Mutating an antibody Fv against undecaprenyl-diphosphate phosphatase

The target is undecaprenyl-diphosphate phosphatase from Alteromonadales: MLLVKITQLDHAIFKGLFKPNAPKWWQHLFVNLSRTGDGVVYLIFASWLLYQNDNNSLLMLNVLLLGFAIERPLYYLFKNLFKRTRPCNWQGGFSYIKPSDQFSLPSGHSAAAWLFATVLGFFYPQLWPLLMLWASSVAVSRVMLGVHYPVDIILGSIMGYGCAHLSLQITGAL

The starting Fv, with heavy (H:) and light (L:) chains each numbered sequentially, is: VH: DVQLQESGPSLVKPSQTLSLTCSVTGDSVAAGFWSWIRKFPGNRLEYMGYVLLLGQAVYNPSLKSRISITRDTSKNQYYLDLNSVTTEDTATYYCANVHFDYWGQGTLVTVSA VL: DIVLTQSPATLSVTPGNSVSLSCRASQSVDTRLHWYQQKSHESPRLLIKAASTLMSGIPSRFSGSGSGTDFTLSINSVETEDFGMYFCQQKFPYKITFGGGTKLEIK

All structures and binding effects here, however plausible, are computed rather than measured.

The first step, H:Q56H + H:H99V, is predicted to destabilize the complex greatly. In the starting design, H:Gln56 rests against the target's Leu58, and H:His99 hydrogen-bonds to the backbone of Gln169 (residues without a prefix are always the target's). A valine side chain cannot make that bond, which may contribute, but the variant cannot be placed reliably enough to read its contacts. The starting design remains the running best.

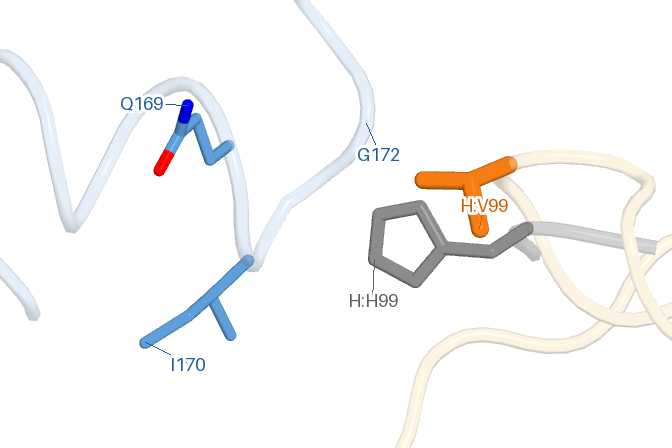
H:H99V near Gln169, Ile170 and Gly172, with the old side chain gray, the new one orange and target residues blue. Throughout, dashed lines are the polar contacts of just the one model drawn; a bond that most other predictions lack is treated as absent in the text.

H:F33Q + H:V98I gives a poorer predicted binder. In CDR-H1, H:Phe33 lies against Ile170 and Thr171; glutamine adds a hydrogen bond to the Thr171 backbone but lets go of Ile170. H:Ile98 keeps valine's contact with Gly172 and loses Thr171. Hydrogen bonds from H:Leu53 to Asn62 and from L:Tyr94 to Asn56 also disappear, so the new bond may not repay the losses.

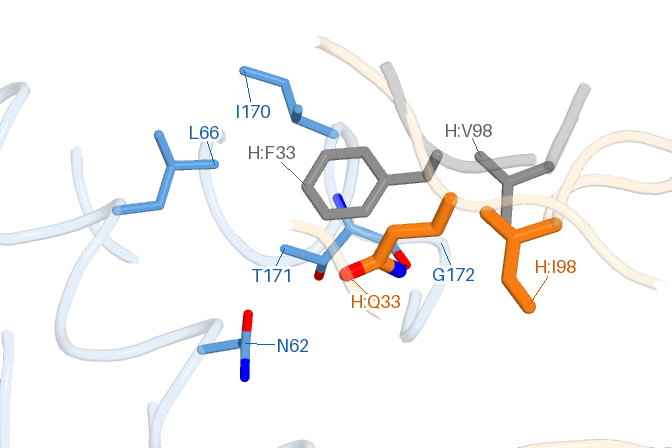
H:F33Q + H:V98I with Asn62, Ile170, Thr171 and Gly172.

With H:F33S + L:Y94P, predicted stability is about unchanged. Serine trades the phenylalanine's packing for a hydrogen bond to the Thr171 backbone. L:Pro94 still touches Asn56, Leu59 and Phe123, but lacks tyrosine's hydrogen bond to Asn56. Meanwhile, the backbone bond to Asn62 passes from H:Leu53 to H:Leu54. Neither aromatic ring seems indispensable, though the pair is not carried forward.

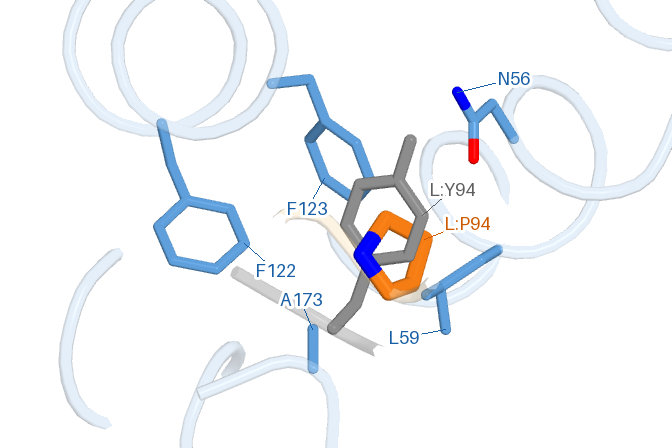
L:Y94P beside Asn56, Leu59 and Phe123.

The pair H:Y50V + H:L53N is computed to be unfavorable. H:Tyr50 reaches the Thr171 backbone with a hydrogen bond, whereas the short valine finds no consistent partner. H:Asn53 only grazes Asn62 and Leu66, without the backbone bond that leucine makes to Asn62. Even a backbone bond can depend on side chains, presumably because they influence how the loop sits.

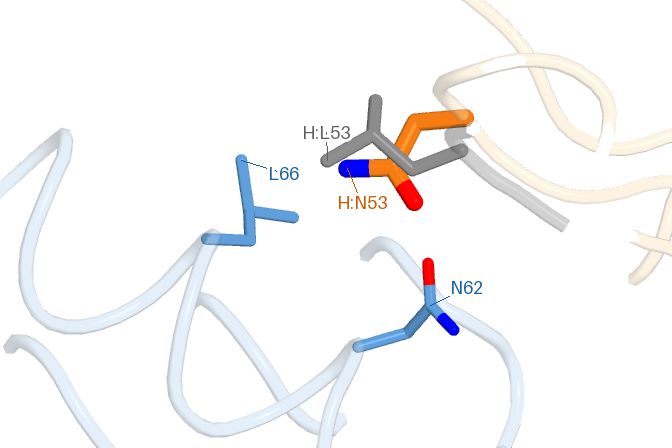
H:L53N next to Asn62 and Leu66.

H:Y50W + H:L52M is predicted to destabilize the complex. H:Trp50 leans on Leu59 in place of tyrosine's bond to the Thr171 backbone. H:Met52 meets Leu58, Leu59 and Asn62, just as leucine does. The lost bond is one possible cost and the ordering of a flexible methionine is another, but this step cannot separate them.

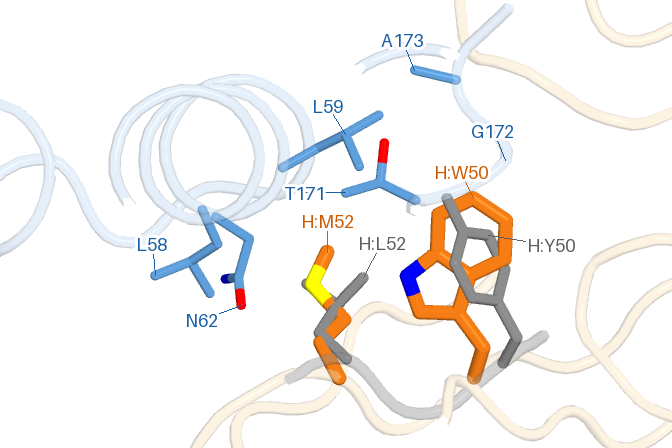
H:Y50W + H:L52M among Leu58, Leu59, Asn62 and Thr171.

H:L52F + L:P93Y makes a far poorer predicted binder. In the running best, H:Leu52 nestles against Leu58, Leu59 and Asn62, while L:Pro93 only brushes Phe122 and Ala173. Either aromatic replacement might be too bulky, but the variant has no trustworthy modelled position, so contacts cannot explain the result.

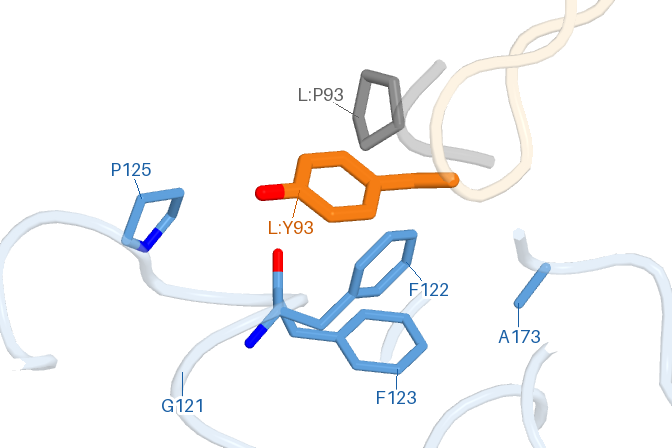
L:P93Y near Phe122, Phe123 and Ala173, with the variant overlaid on the earlier design's pose.

Next, H:L52I + H:Y59W is computed to be unfavorable. H:Ile52 retains Asn62 but loses Leu58 and Leu59, while H:Trp59 preserves tyrosine's backbone hydrogen bond to Asn55. The visible loss is thus at H:52. Isoleucine branches closer to the backbone than leucine, and that shape may fit this target helix less well, although a cost from tryptophan cannot be excluded.

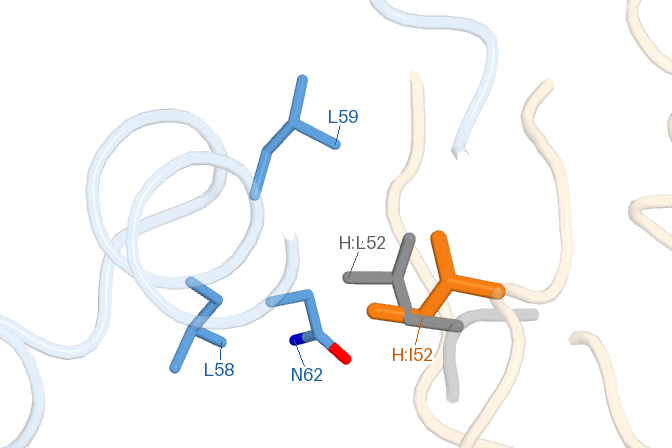
H:L52I with Leu58, Leu59 and Asn62.

H:F33E + L:P93L is predicted to stabilize the complex, and this design becomes the running best. Where proline hardly reaches the target, L:Leu93 presses on Phe123 and forms a backbone-to-backbone hydrogen bond with Ala173. Leucine offers a longer hydrophobic reach and the backbone NH that proline lacks, either of which may help. H:Glu33 keeps Thr171 but gives up Ile170. Elsewhere, H:Leu54 gains a backbone bond to Asn62 and H:Leu53 meets Leu66, while L:Tyr94 loses Phe123 and its bond to Asn56. Neither mutation can take the credit alone.

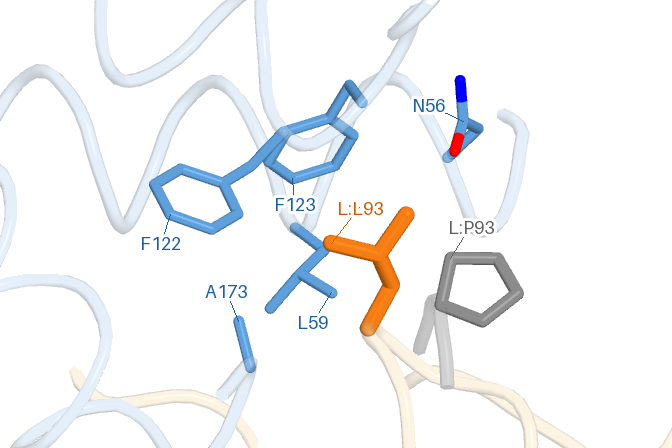
L:P93L near Phe122, Phe123 and Ala173, with the old binder overlaid on the new pose.

On that background, H:V58I + L:Y94A yields a better predicted binder, and both mutations are kept. H:Ile58 holds valine's contact with Asn55 and extends to the target's Leu58, a natural partner for an extra nonpolar carbon. L:Tyr94, by now touching Asn55 and Asn56, shrinks to an alanine that touches only Asn55. Nearby, L:Phe92 picks up Leu174. With its hydrogen bond already gone, the tyrosine may have little left to contribute.

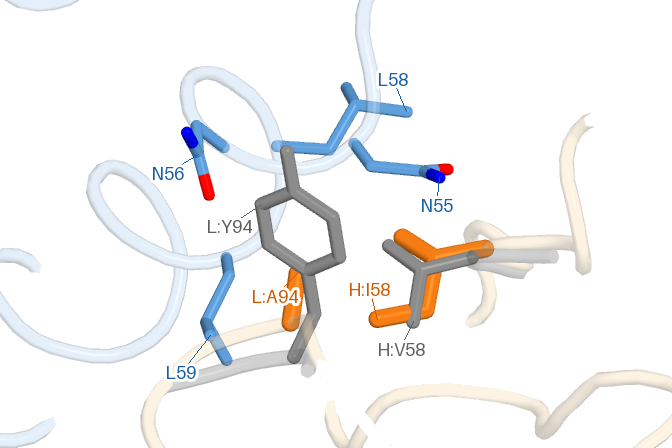
H:V58I + L:Y94A alongside Asn55, Asn56, Leu58 and Leu59.

H:L54F + H:Q56F is computed to be favorable and joins the running best. H:Phe54 keeps leucine's backbone bond to Asn62 and its packing against Asn62 and Leu65, and adds Leu66. H:Gln56 touches Leu58 and hydrogen-bonds to Asn62; phenylalanine surrenders that bond but spreads across Leu50, Leu58, Leu61 and Leu65. These helical leucines form a greasy surface, and covering it with broad nonpolar rings plausibly explains the gain. H:Glu33 also acquires a hydrogen bond to Asn62, perhaps making up for glutamine's.

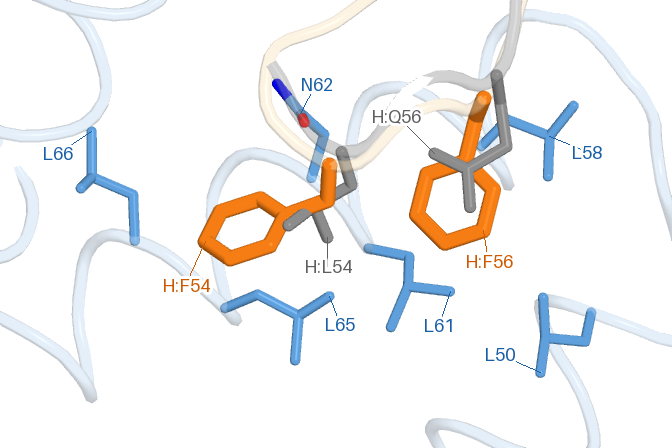
H:L54F + H:Q56F with Leu50, Leu58, Leu61, Asn62, Leu65 and Leu66.

In CDR-L3, L:K91W + L:L93V is predicted to destabilize the complex. L:Trp91 maintains lysine's hydrogen bond to the Gly172 backbone and adds packing there. L:Val93 still meets Phe123, but loses both leucine's packing and its backbone bond with Ala173. This suggests that the shorter, branched valine holds the target's tail less well, though tryptophan may carry its own cost.

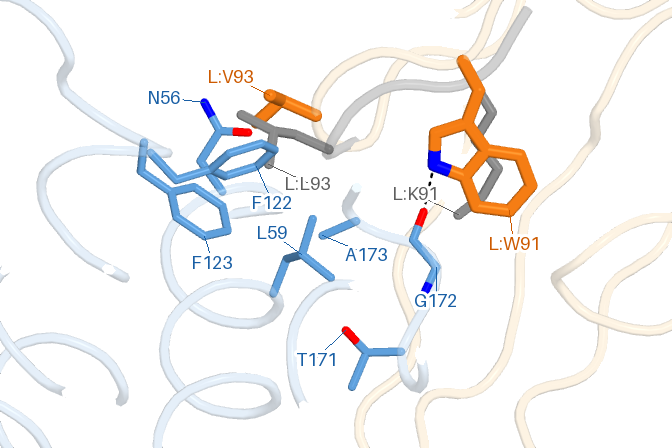
L:K91W + L:L93V near Phe123, Gly172 and Ala173.

A much poorer predicted binder results from H:E33Q + H:L52N. H:Gln33 preserves glutamate's contacts with Asn62 and Thr171 and adds a bond to the Ile170 backbone. H:Asn52 stays on Asn62 but loses Leu59. The backbone bonds from H:Leu53 and H:Phe54 to Asn62 vanish, and H:Phe56 leaves Leu50. A reasonable inference is that leucine at H:52 helps seat the whole CDR-H2 loop, although removing the charge at H:33 could also matter.

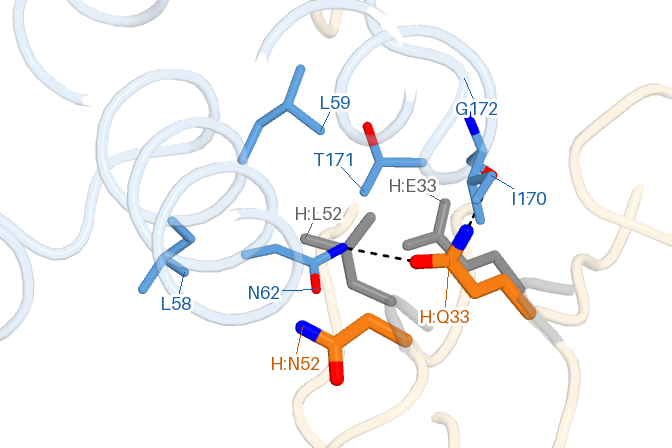
H:E33Q + H:L52N with Leu59, Asn62, Ile170 and Thr171.

H:F54L + L:L93P, which restores two starting residues, is computed to be unfavorable. H:Leu54 keeps the backbone bond to Asn62 but exchanges Leu66 for Leu61, while H:Phe56 loses Leu61 and Leu65. L:Pro93 touches Phe123 without leucine's packing or hydrogen bond at Ala173. Both the leucine patch and the tail are less well engaged, so each reversal may contribute.

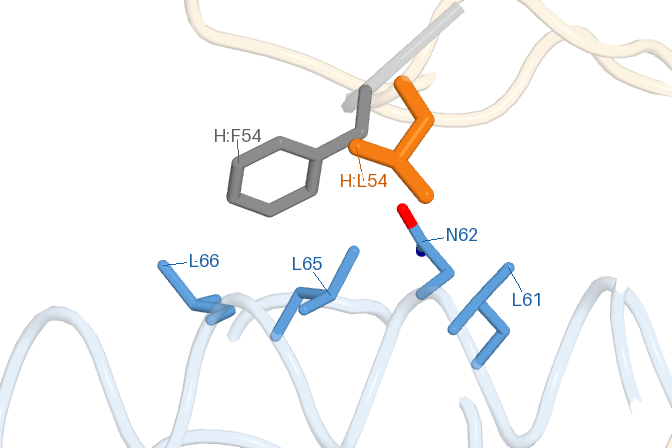
H:F54L beside Leu61, Asn62, Leu65 and Leu66.

H:F56N + H:I58Y is predicted to destabilize the complex severely. H:Asn56 hydrogen-bonds to Asn62 but abandons the leucines that phenylalanine covers. H:Tyr58 keeps isoleucine's contact with Asn55 and adds Leu59. Asn62 loses its bonds to H:Glu33, H:Leu53 and H:Phe54, while H:Tyr50 and H:His99 regain theirs to the backbone of Thr171 and Gln169. These polar gains apparently cannot offset an uncovered hydrophobic patch and a disrupted network around Asn62.

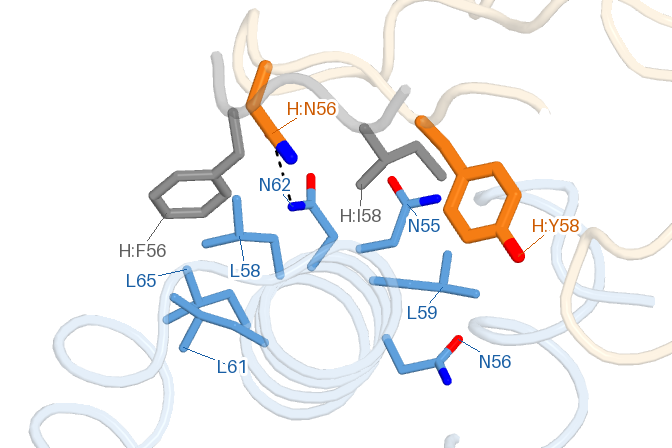
H:F56N + H:I58Y among Asn55, Leu58, Leu59, Leu61, Asn62 and Leu65.

The design carrying H:E33N + H:F54L is a poorer predicted binder than the running best. H:Asn33 stays against Thr171 and bonds to its backbone, but loses the longer glutamate's bond to Asn62. H:Leu54 merely skims Leu65, without phenylalanine's hold on Asn62 and Leu66, and H:Phe56 also loses Leu65. Both steps that restore H:Leu54 cost H:Phe56 some packing, suggesting that the two rings support each other.

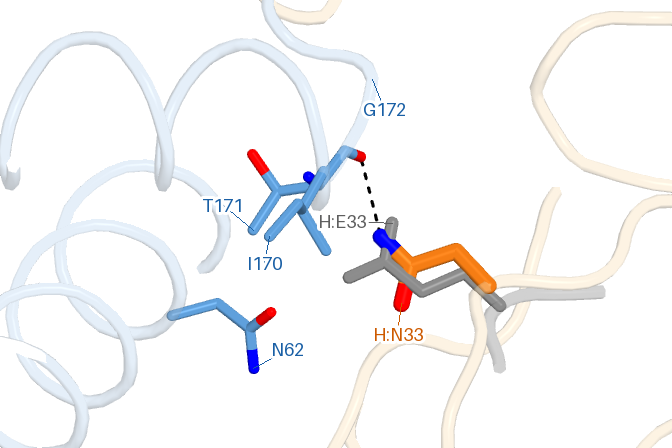
H:E33N near Asn62, Ile170, Thr171 and Gly172.

The best design overall carries H:F33E + H:L54F + H:Q56F + H:V58I + L:P93L + L:Y94A. It is a far better predicted binder than the starting Fv, and its interface is modelled with confidence.

Its sequence is: VH: DVQLQESGPSLVKPSQTLSLTCSVTGDSVAAGEWSWIRKFPGNRLEYMGYVLLFGFAIYNPSLKSRISITRDTSKNQYYLDLNSVTTEDTATYYCANVHFDYWGQGTLVTVSA VL: DIVLTQSPATLSVTPGNSVSLSCRASQSVDTRLHWYQQKSHESPRLLIKAASTLMSGIPSRFSGSGSGTDFTLSINSVETEDFGMYFCQQKFLAKITFGGGTKLEIK

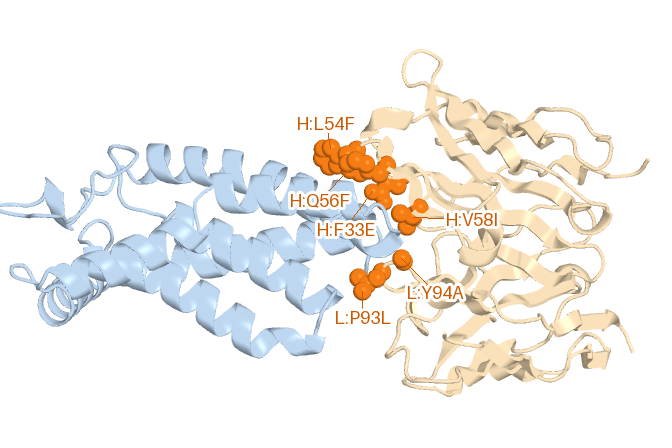
The whole final complex, with the target pale blue, the binder pale orange and side chains that differ from the start as orange spheres.

Against this target, the predictions favor a hydrophobic CDR-H2 that covers the helical leucines while satisfying Asn62 among them. That means phenylalanines at H:54 and H:56, leucine at H:52, and hydrogen bonds to Asn62 from H:Glu33 and the backbone of H:Leu53 and H:Phe54. Around Asn55, they favor isoleucine at H:58 together with a small alanine at L:94, while H:Tyr59 supplies a backbone bond. In CDR-L3, they favor leucine at L:93, lying on Phe123 and pairing its backbone with Ala173, supported by L:Lys91 at Gly172 and L:Phe92 at Phe122 and Leu174.

The predictions argue against small polar residues at H:52 or H:56, differently shaped hydrophobic residues at H:52, valine or tryptophan in place of H:Tyr50, and proline, valine or tyrosine at L:93. Because every mutation is tested with a partner, these single-position preferences remain inferences. Overall, the favored designs bury the leucine patch and keep their backbone bonds to Asn62 and Ala173, rather than trading them for hydrogen bonds elsewhere.